Target, a response regulator from Planctomycetia (possibly one domain of the protein): MTATLPQRDLHILITDDDPNMRAMLREIVEAVGAFKTHLAANGNEACEIAQSETVHLALLDYQMPQLTGMETLQLLRQMQEVLPAILITADATLELVRKAMNAQFYSVIPKPFSKNVVTTTVVRALIRFYGDNVVENPKNGEPPASKPAEPAATTPDKPLQ

Starting design, an 82-residue minibinder: QPFFDFDEEDVHAMYNYFLDELRGPGEDDEGIDFEDAKDQLKEFKKWIKDLDMDDEERKQFLRLAEILLELVEEKIEEEEEQ

Backbone model:
């Protein structure tokens, strides 16, 4: 796979009831690559967008009026069985992270967040689900070059060859 | 590269790496070594404490690392009950 392949026209849905947050997230996402962004102020608007567009990644605010980000993702996945999503929340607790993992969110980003946090998370999600040829700089999605520790896991499960 | 100092981006990439490892990719996963993940998360916390980063961001990542440790300990207990 080469970095010169054309990027797909990916659609990123951004749902947050704060218009400043929507604008900031759009700016961050569009700096990552040539994506089509869609802004929704609530879960109902997010669902309306998904009825007219194929969405490839959703950034969902958790605390929204009427529909939480988790309830919104459930409705979106009734329209698109495969939809990676990133939950953005002011209250990243153990209970919320556990619920997000059980609901198959790709990641949870606490507020407030930096540009780099969002950029790295979006790139990793896109590479995970669509391959590294869909982003301009896939290095942002790679794990650090070294892990803190790596035990040797040797299992002699076929010594009788 | 003057922008490659370890910073919030590197720490967040490690957070997502651990979160992805804990999620497990499905039935073909022979199982993550949760005891190893626990040790790695302890080292991750030491790394966060030593980085030159904003105090509020450090606090957030330490909190996230603690959440991941709790999830790993839950998985270890689940394996011991089986």
């Amino acid at each position: 796979m080469t970095a010169t392949l054309p990027q797909r026209d990916l659609h990123i849905l951004i749902t947050d009831d704060d218009p400043n947050m929507r604008a900031m997230l759009r700016e961050i996402v569009e700096a990552v690559g040539a994506f089509k962004t869609h802004l929704a102020a609530n879960g109902n608007e997010a669902c309306e967008i998904a009825q007219s567009e194929t969405v490839h990644l959703a950034l969902l605010d958790y605390q929204m009026p009427q529909l939480t980000g988790m309830e919104t993702l459930q409705l979106l996945r009734q329209m698109q069985e495969v939809l990676p999503a990133i939950l953005i929340t002011a209250d990243a607790t153990l209970e919320l992270v556990r619920k997000a993992m059980n609901a198959q969110f790709y990641s949870v980003i606490p507020k407030p967040f930096s540009k780099n946090v969002v950029t790295t998370t979006v790139v990793r999600a896109l590479i995970r689900f669509y391959g590294d040829n869909v982003v301009e700089n896939p290095k942002n999605g790679e794990p650090p070059a070294s892990k803190p520790a790596e035990p040797a896991a040797t299992t002699p499960d076929k010594p009788l060859q | 590269q003057p922008f490659f100092d370890f910073d919030e981006e590197d720490v967040h990439a490690m957070y997502n790496y651990f979160l992805d490892e804990l999620r497990g990719p499905g039935e073909d996963d022979e199982g993550i070594d949760f005891e190893d993940a626990k040790d790695q998360l302890k080292e991750f916390k030491k790394w966060i404490k030593d980085l030159d980063m904003d105090d509020e961001e450090r606090k957030q990542f330490l909190r996230l690392a603690e959440i991941l440790l709790e999830l790993v300990e839950e998985k270890i207990e689940e394996e011991e009950e089986q």

The site spanned the target's helix around Leu94 to Met101, the strand from Ser107 to Pro110 with its flanking loops, and the helix from Val117 to Arg128. The binder met it mainly with helices 1 and 3. Below, residues numbered up to 82 are the binder's and all higher numbers are the target's. Nothing was measured in the laboratory: all structures and binding effects were computed predictions.

The first variant was Q40L/I67L. Binder Gln40, in helix 2, only grazed the target, while Ile67, in helix 3, lay against Thr93, Leu94 and Val97. The pair was predicted to be strongly deleterious. No reliable binding pose emerged. Leucine branches differently from isoleucine and may have fitted this patch poorly, but the substitutions were not tested separately.

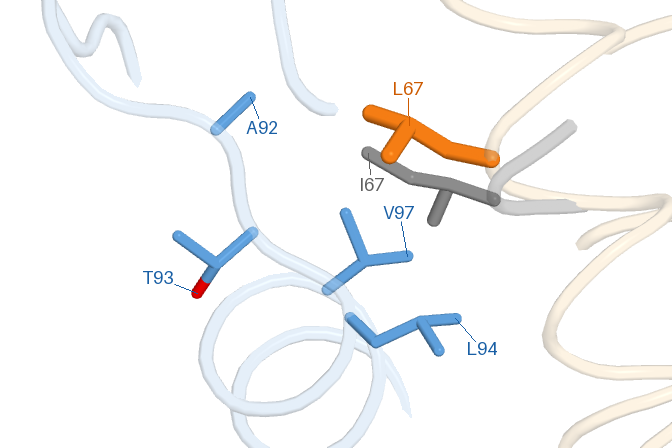
I67L beside target Ala92, Thr93, Leu94 and Val97, with the old side chain gray, the new one orange and the target's residues blue. These views use one predicted model apiece and draw its polar contacts as dashes; a bond that most other predictions lack is treated as absent in the text.

Y17R/F44L changed Tyr17 in helix 1, which brushed target Lys147, and Phe44 in helix 2, which brushed Pro148. The calculation disfavored it. The binder moved, Arg17 rested on Pro151, and Leu44 had no lasting contact. Losing two aromatic rings may have loosened the binder's own packing.

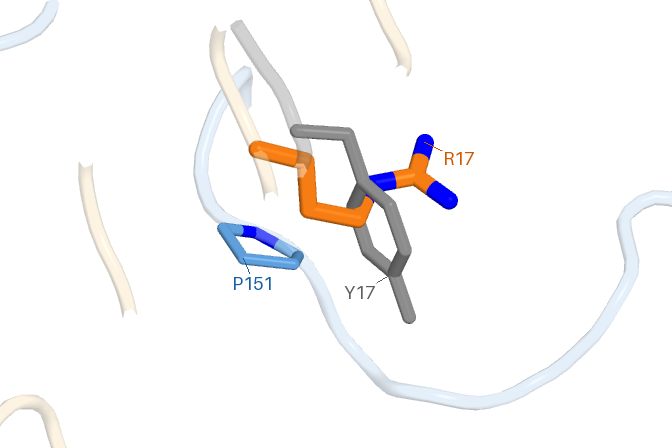
Y17R near target Pro151, with the old binder laid onto the new pose.

F4L/R23K replaced Phe4, a loop residue without stable target contacts, and Arg23 of helix 1, which packed on Tyr106 and hydrogen-bonded to the backbone of Phe105 and Tyr106. The modelled interaction got stronger, and this variant became the current lead. In a shifted pose, Lys23 kept both backbone bonds and lay against Met101, while Leu4 stayed off the target. Lysine's slimmer chain plausibly suited a spot offering both backbone carbonyls and a hydrophobic side chain.

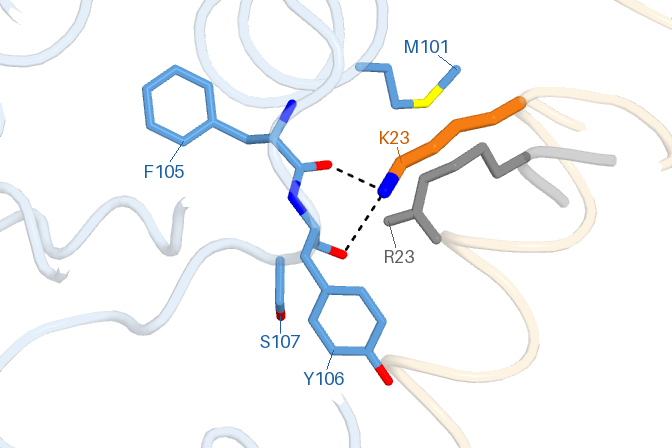
R23K with target Met101, Phe105, Tyr106 and Ser107.

E57Y/R63Q altered helix 3, where Glu57 just reached target Ser114 and Arg63 just reached Ala92. It was inferior to the current lead by the score. Tyr57 packed on Phe113 and Ser114 and bonded to their backbone, but Gln63 remained marginal and binder Leu22 came off Met101. Those losses of charge and packing may have outweighed the ring's new contacts.

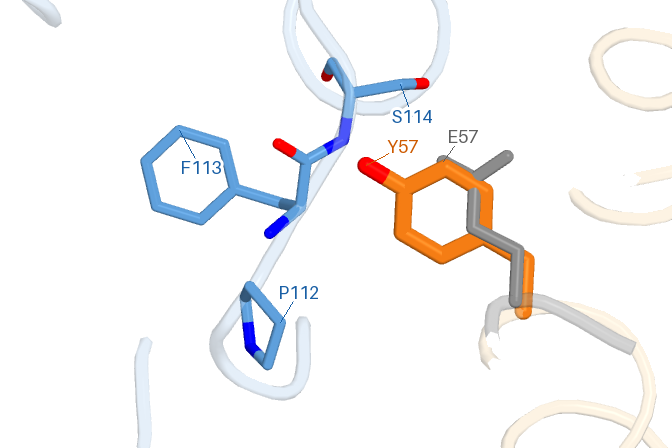
E57Y with target Pro112, Phe113 and Ser114.

In A13T/L19F/E57Y, the old Ala13 lightly touched Arg124 and the target's tail, Leu19 of helix 1 packed on Met101 and Ser107, and Glu57 skimmed Ser114. The combination was predicted to be beneficial and was carried forward. The pose moved, and Phe19 spread across Val97, Ala100, Met101, Tyr106, Ser107 and Val108. Tyr57 covered Phe113 and Ser114, while Thr13 stayed peripheral. Binder His12 gained a bond to the Val108 backbone as Tyr15 lost one, and Lys23 lost its bond to Tyr106. Fuller filling of the hydrophobic hollow between the target's helix and strand was a likely contributor.

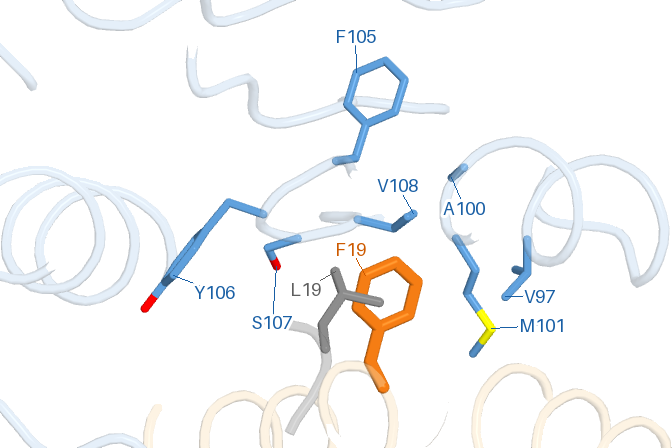
L19F among target Val97, Ala100, Met101, Tyr106, Ser107 and Val108.

E8P/H12Q/N16D ran along helix 1. Glu8 had bonded to target Ser114 and packed there and on Val117, His12 had bonded to the Val108 backbone and packed on Ile109 and Val117, and Asn16 had bonded to Ser107. Favored by the calculation, this variant became the current lead. Gln12 kept histidine's contacts and added a bond to Ser107, Asp16 held Ser107 and formed a salt bridge with Arg124, and Pro8 made little contact. An amide can both donate and accept hydrogen bonds, so glutamine probably suited the strand edge, with aspartate complementing the nearby positive charge.

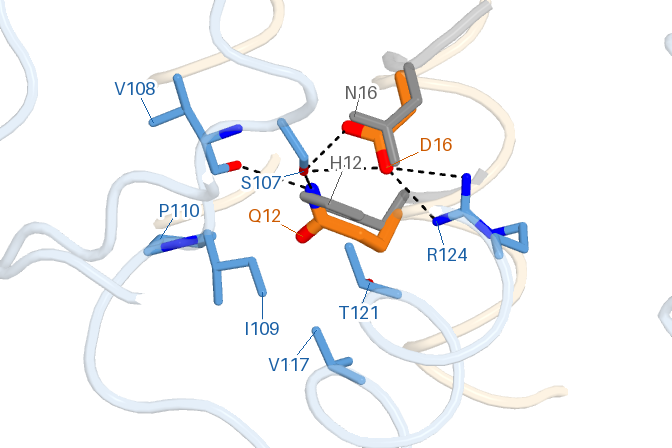
H12Q and N16D with target Ser107, Val108, Ile109, Val117 and Arg124.

E43I/W47Y fell in helix 2, where Glu43 had no persistent target contact and Trp47 grazed Pro156. It was predicted to be neutral and was not kept. Neither new side chain engaged the target, consistent with this helix lying outside the main interface.

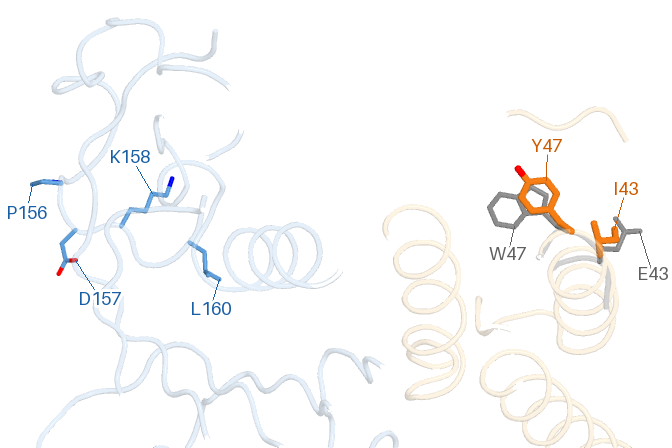
W47Y and E43I near target Pro156, Asp157, Lys158 and Leu160.

Q12K/K23M/R63H replaced Gln12 at the target's strand edge, Lys23, which packed on Met101 and Gln104 and bonded to the Phe105 backbone, and Arg63, now bonded to the Ala92 backbone. The modelled interaction got weaker. The pose shifted, and although Lys12 and His63 preserved the old contacts, Lys12 brought a positive charge close to Arg124. Met23 still packed but gave up the backbone bond. Repulsion and the missing donor were both plausible costs.

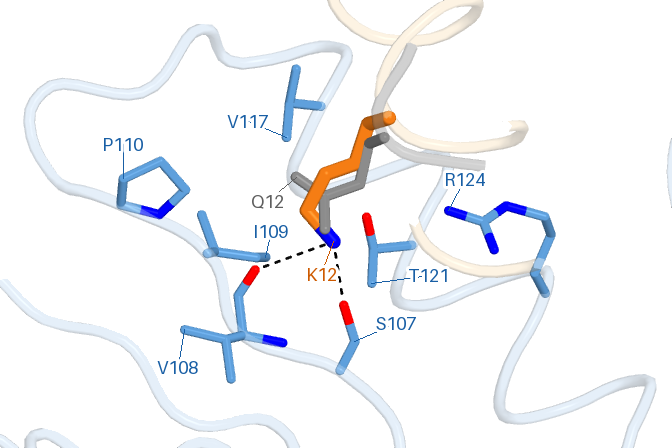
Q12K with target Ser107, Val108, Ile109, Val117 and Arg124.

D5W/Y57F/L68R involved Asp5, a loop residue clear of the target, Tyr57, which lay on Pro112, Phe113 and Ser114, and Leu68 of helix 3, at the fringe of Val97 and Met101. By the score it was far inferior. The prediction gave no trustworthy pose. Arginine beside a hydrophobic patch, where it might also disturb the binder's core, was one suspect.

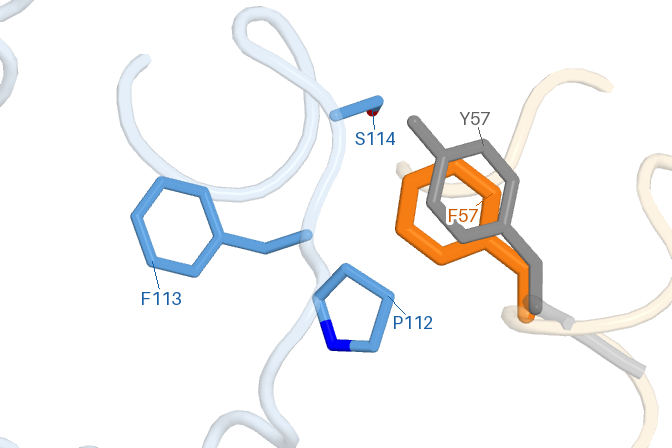
Y57F by target Pro112, Phe113 and Ser114, with the variant laid onto the earlier design's pose.

Next came D10N/L22Q/L64Y. Asp10 in helix 1 had no regular partner on the target, Leu22 packed on Met101, and Leu64 in helix 3 packed on Pro110. The calculation strongly disfavored this set. With no dependable pose, the cause remained uncertain: glutamine may have been too polar for Met101, or tyrosine too bulky beside Pro110.

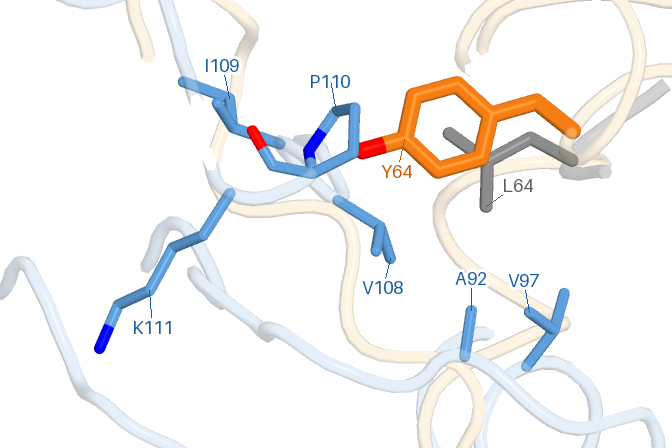
L64Y near target Val97, Val108 and Pro110, with the variant laid onto the earlier design's pose.

D20Y/L22M changed Asp20 of helix 1, salt-bridged to target Arg128, and Leu22, on Met101. It was predicted to be deleterious. Tyr20 packed on Tyr106 and Arg128, and Met22 stayed on Met101, but Lys23 left Met101 and Gln104, and Gln12 left Ile109. The added packing apparently did not make up for these losses and the broken charge pair.

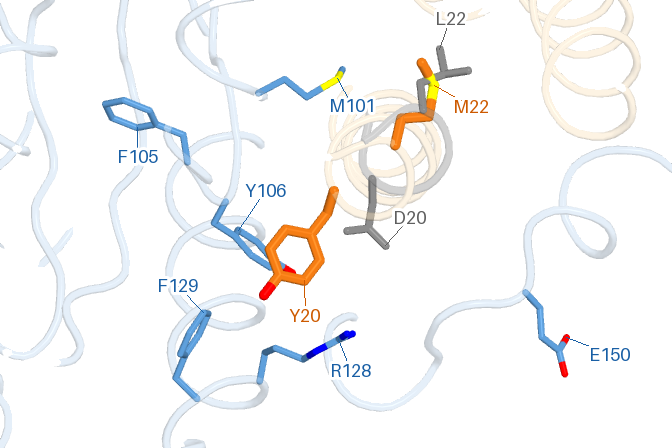
D20Y and L22M with target Met101, Tyr106 and Arg128.

E56D/L64D substituted helix 3 residues that packed on the target's prolines, Glu56 on Pro112 and Leu64 on Pro110. The modelled interaction was essentially unchanged, and the current lead stayed. Asp56 lost contact and Asp64 hardly reached Pro110, while Tyr57 gained a bond to the Ser114 backbone. Leucine at 64 thus seemed dispensable, though the contacts did not explain why a charge was tolerated there.

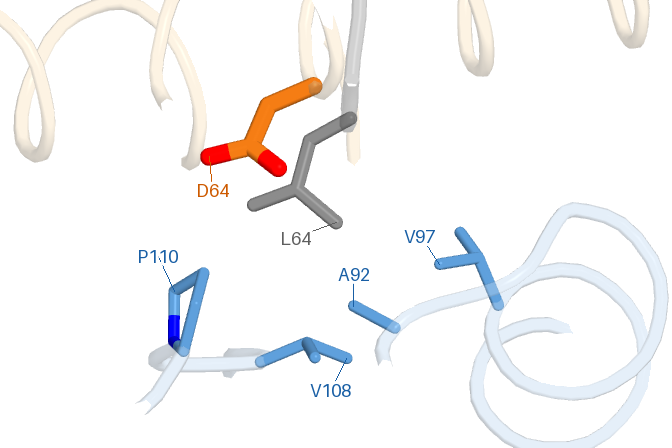
L64D near target Ala92, Val97, Val108 and Pro110.

E9L/T13L/Q60R replaced Glu9, which lay across target Asn116, Val117 and Thr120, Thr13, on Arg124, and Gln60 of helix 3, on Pro110. The modelled interaction became much weaker. The binder shifted, with Leu9 retaining only Thr120 and Leu13 still on Arg124. Arg60 packed on Pro110 and Lys111 and bonded to the latter's backbone. Helix 1's reduced coverage, or a long cation pushing the binder out of place, could have been responsible.

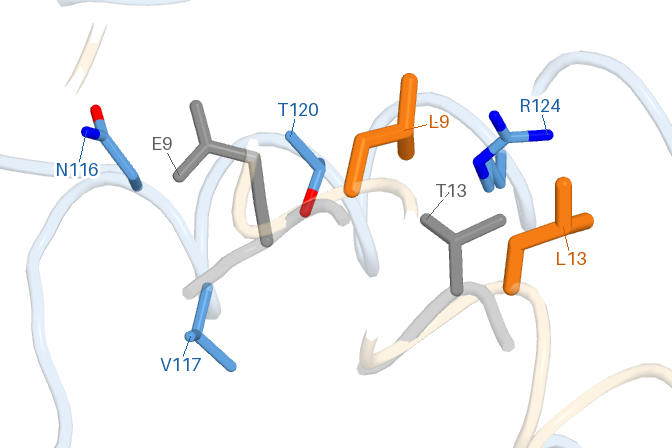
E9L and T13L with target Asn116, Val117, Thr120 and Arg124.

F6H/Q60G paired a substitution at Phe6, a loop residue away from the target, with one at Gln60, on Pro110. It proved superior by the score and became the current lead. His6 made no stable contact and Gly60 only skimmed Pro110, yet the pose changed. Removing the side chain may have let helix 3 settle better against the target, although an effect of His6 could not be excluded.

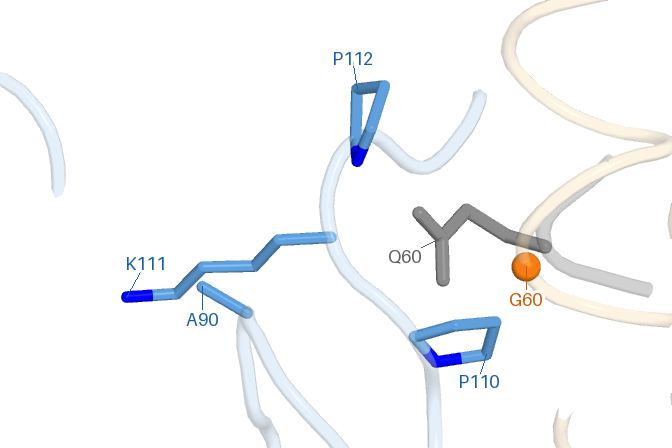
Q60G with target Ala90, Pro110, Lys111 and Pro112.

In F18V/R63Q, Phe18 of helix 1 had packed on Leu160 in the target's tail, and Arg63 had bonded to the Ala92 backbone. This variant was disfavored by the calculation. Gln63 kept the bond, but Val18 lost contact, Leu22 and Leu71 came off Met101, and Leu64 came off Pro110. Such scattered losses suggested that the large ring had supported neighboring side chains, though the earlier variant containing R63Q had also fared worse.

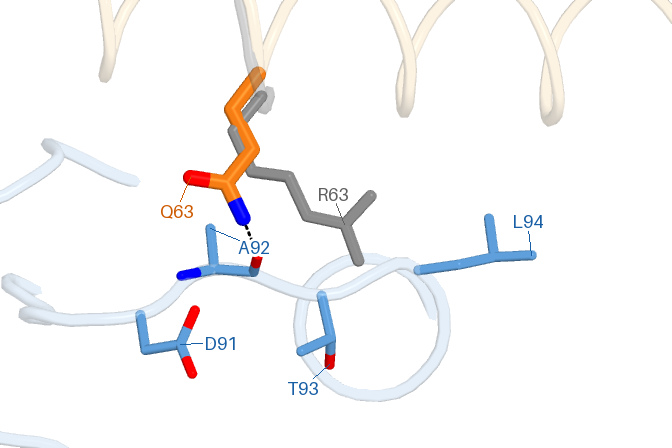
R63Q with target Asp91, Ala92, Thr93 and Leu94.

Y17D/E56G replaced Tyr17, which brushed the target's tail from Lys158 to Leu160, and Glu56, on Pro112. The predicted effect was neutral, so it was not adopted. Asp17 formed a salt bridge with Arg124, while Gly56 scarcely met Pro112. The new charge pair may have added little, or been offset by the lost packing.

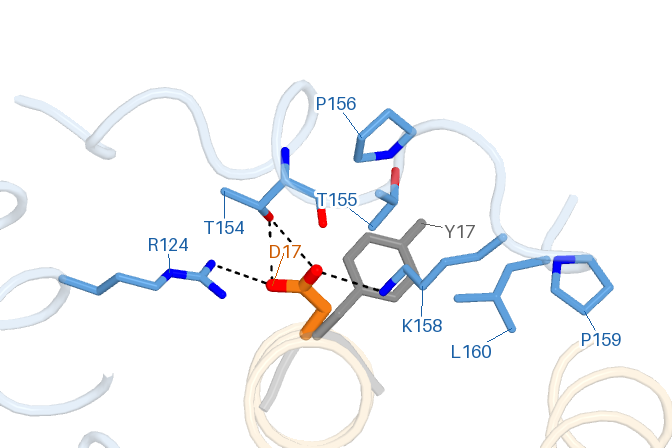
Y17D with target Arg124, Lys158, Pro159 and Leu160.

F19K/G31F/Y57F changed Phe19 in the hollow around target Val97 and Met101, Gly31 in a loop off the interface, and Tyr57 on Pro112 to Ser114. It was predicted to be highly deleterious. In a displaced pose, Lys19 kept only Met101 and a new bond to the Tyr106 backbone, and Lys23 lost its hold on Met101, Gln104 and Phe105. Phe57 retained tyrosine's packing and Phe31 stayed off the target, making a charge in the hydrophobic hollow the likeliest cause.

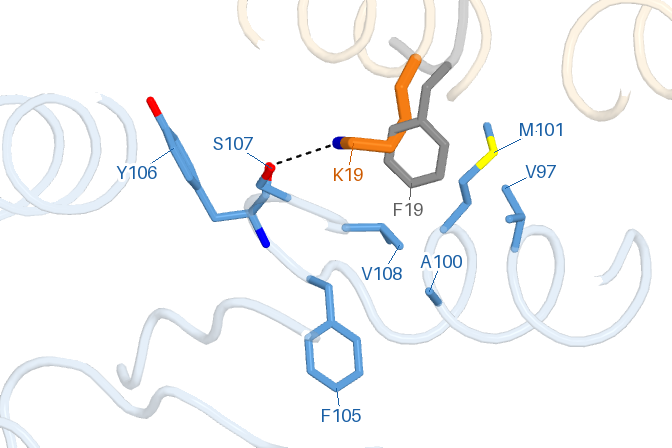
F19K among target Val97, Ala100, Met101, Tyr106, Ser107 and Val108.

The best design carried F4L/F6H/E8P/H12Q/A13T/N16D/L19F/R23K/E57Y/Q60G. It was far superior to the start by the score, with a confidently predicted interface.

Final design: QPFLDHDPEDVQTMYDYFFDELKGPGEDDEGIDFEDAKDQLKEFKKWIKDLDMDDEYRKGFLRLAEILLELVEEKIEEEEEQ

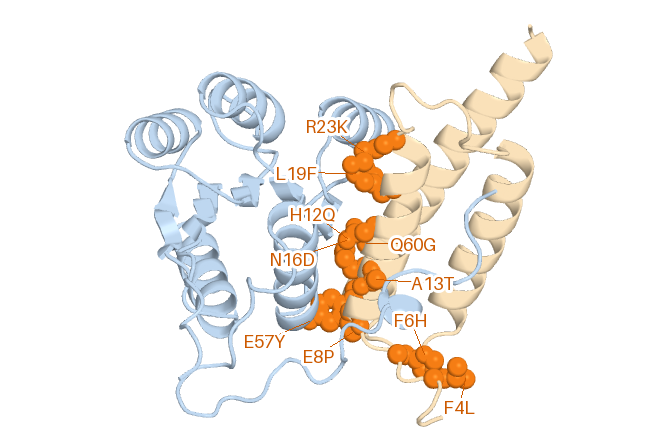
The whole final complex, with the target pale blue, the binder pale orange and side chains that differ from the start as orange spheres.

Because substitutions always came in groups, the preferences at single positions were inferences. The predictions favored an aromatic ring at binder position 19, filling the target's hollow around Val97, Met101 and Val108, with Leu22, Ile67 and Leu71 covering the adjacent helix and Phe18 retained. Along the strand and its preceding loop they favored hydrogen-bonding side chains: glutamine at 12, aspartate at 16 and lysine at 23. Helix 3 did best with tyrosine at 57 over Pro112 to Ser114, glycine at 60 and arginine at 63. The best design also kept Glu9 against the target's Val117, Asp20, and Glu74 paired with Arg98, whereas positions 43, 47 and 56 appeared tolerant.

The calculations argued against positive charge at 19 or 68, or at 12 near target Arg124, as well as bulky side chains at 60 or 64 and the loss of the hydrogen-bond donor at 23. Added contacts were a poor guide when packing around Met101 was lost in exchange.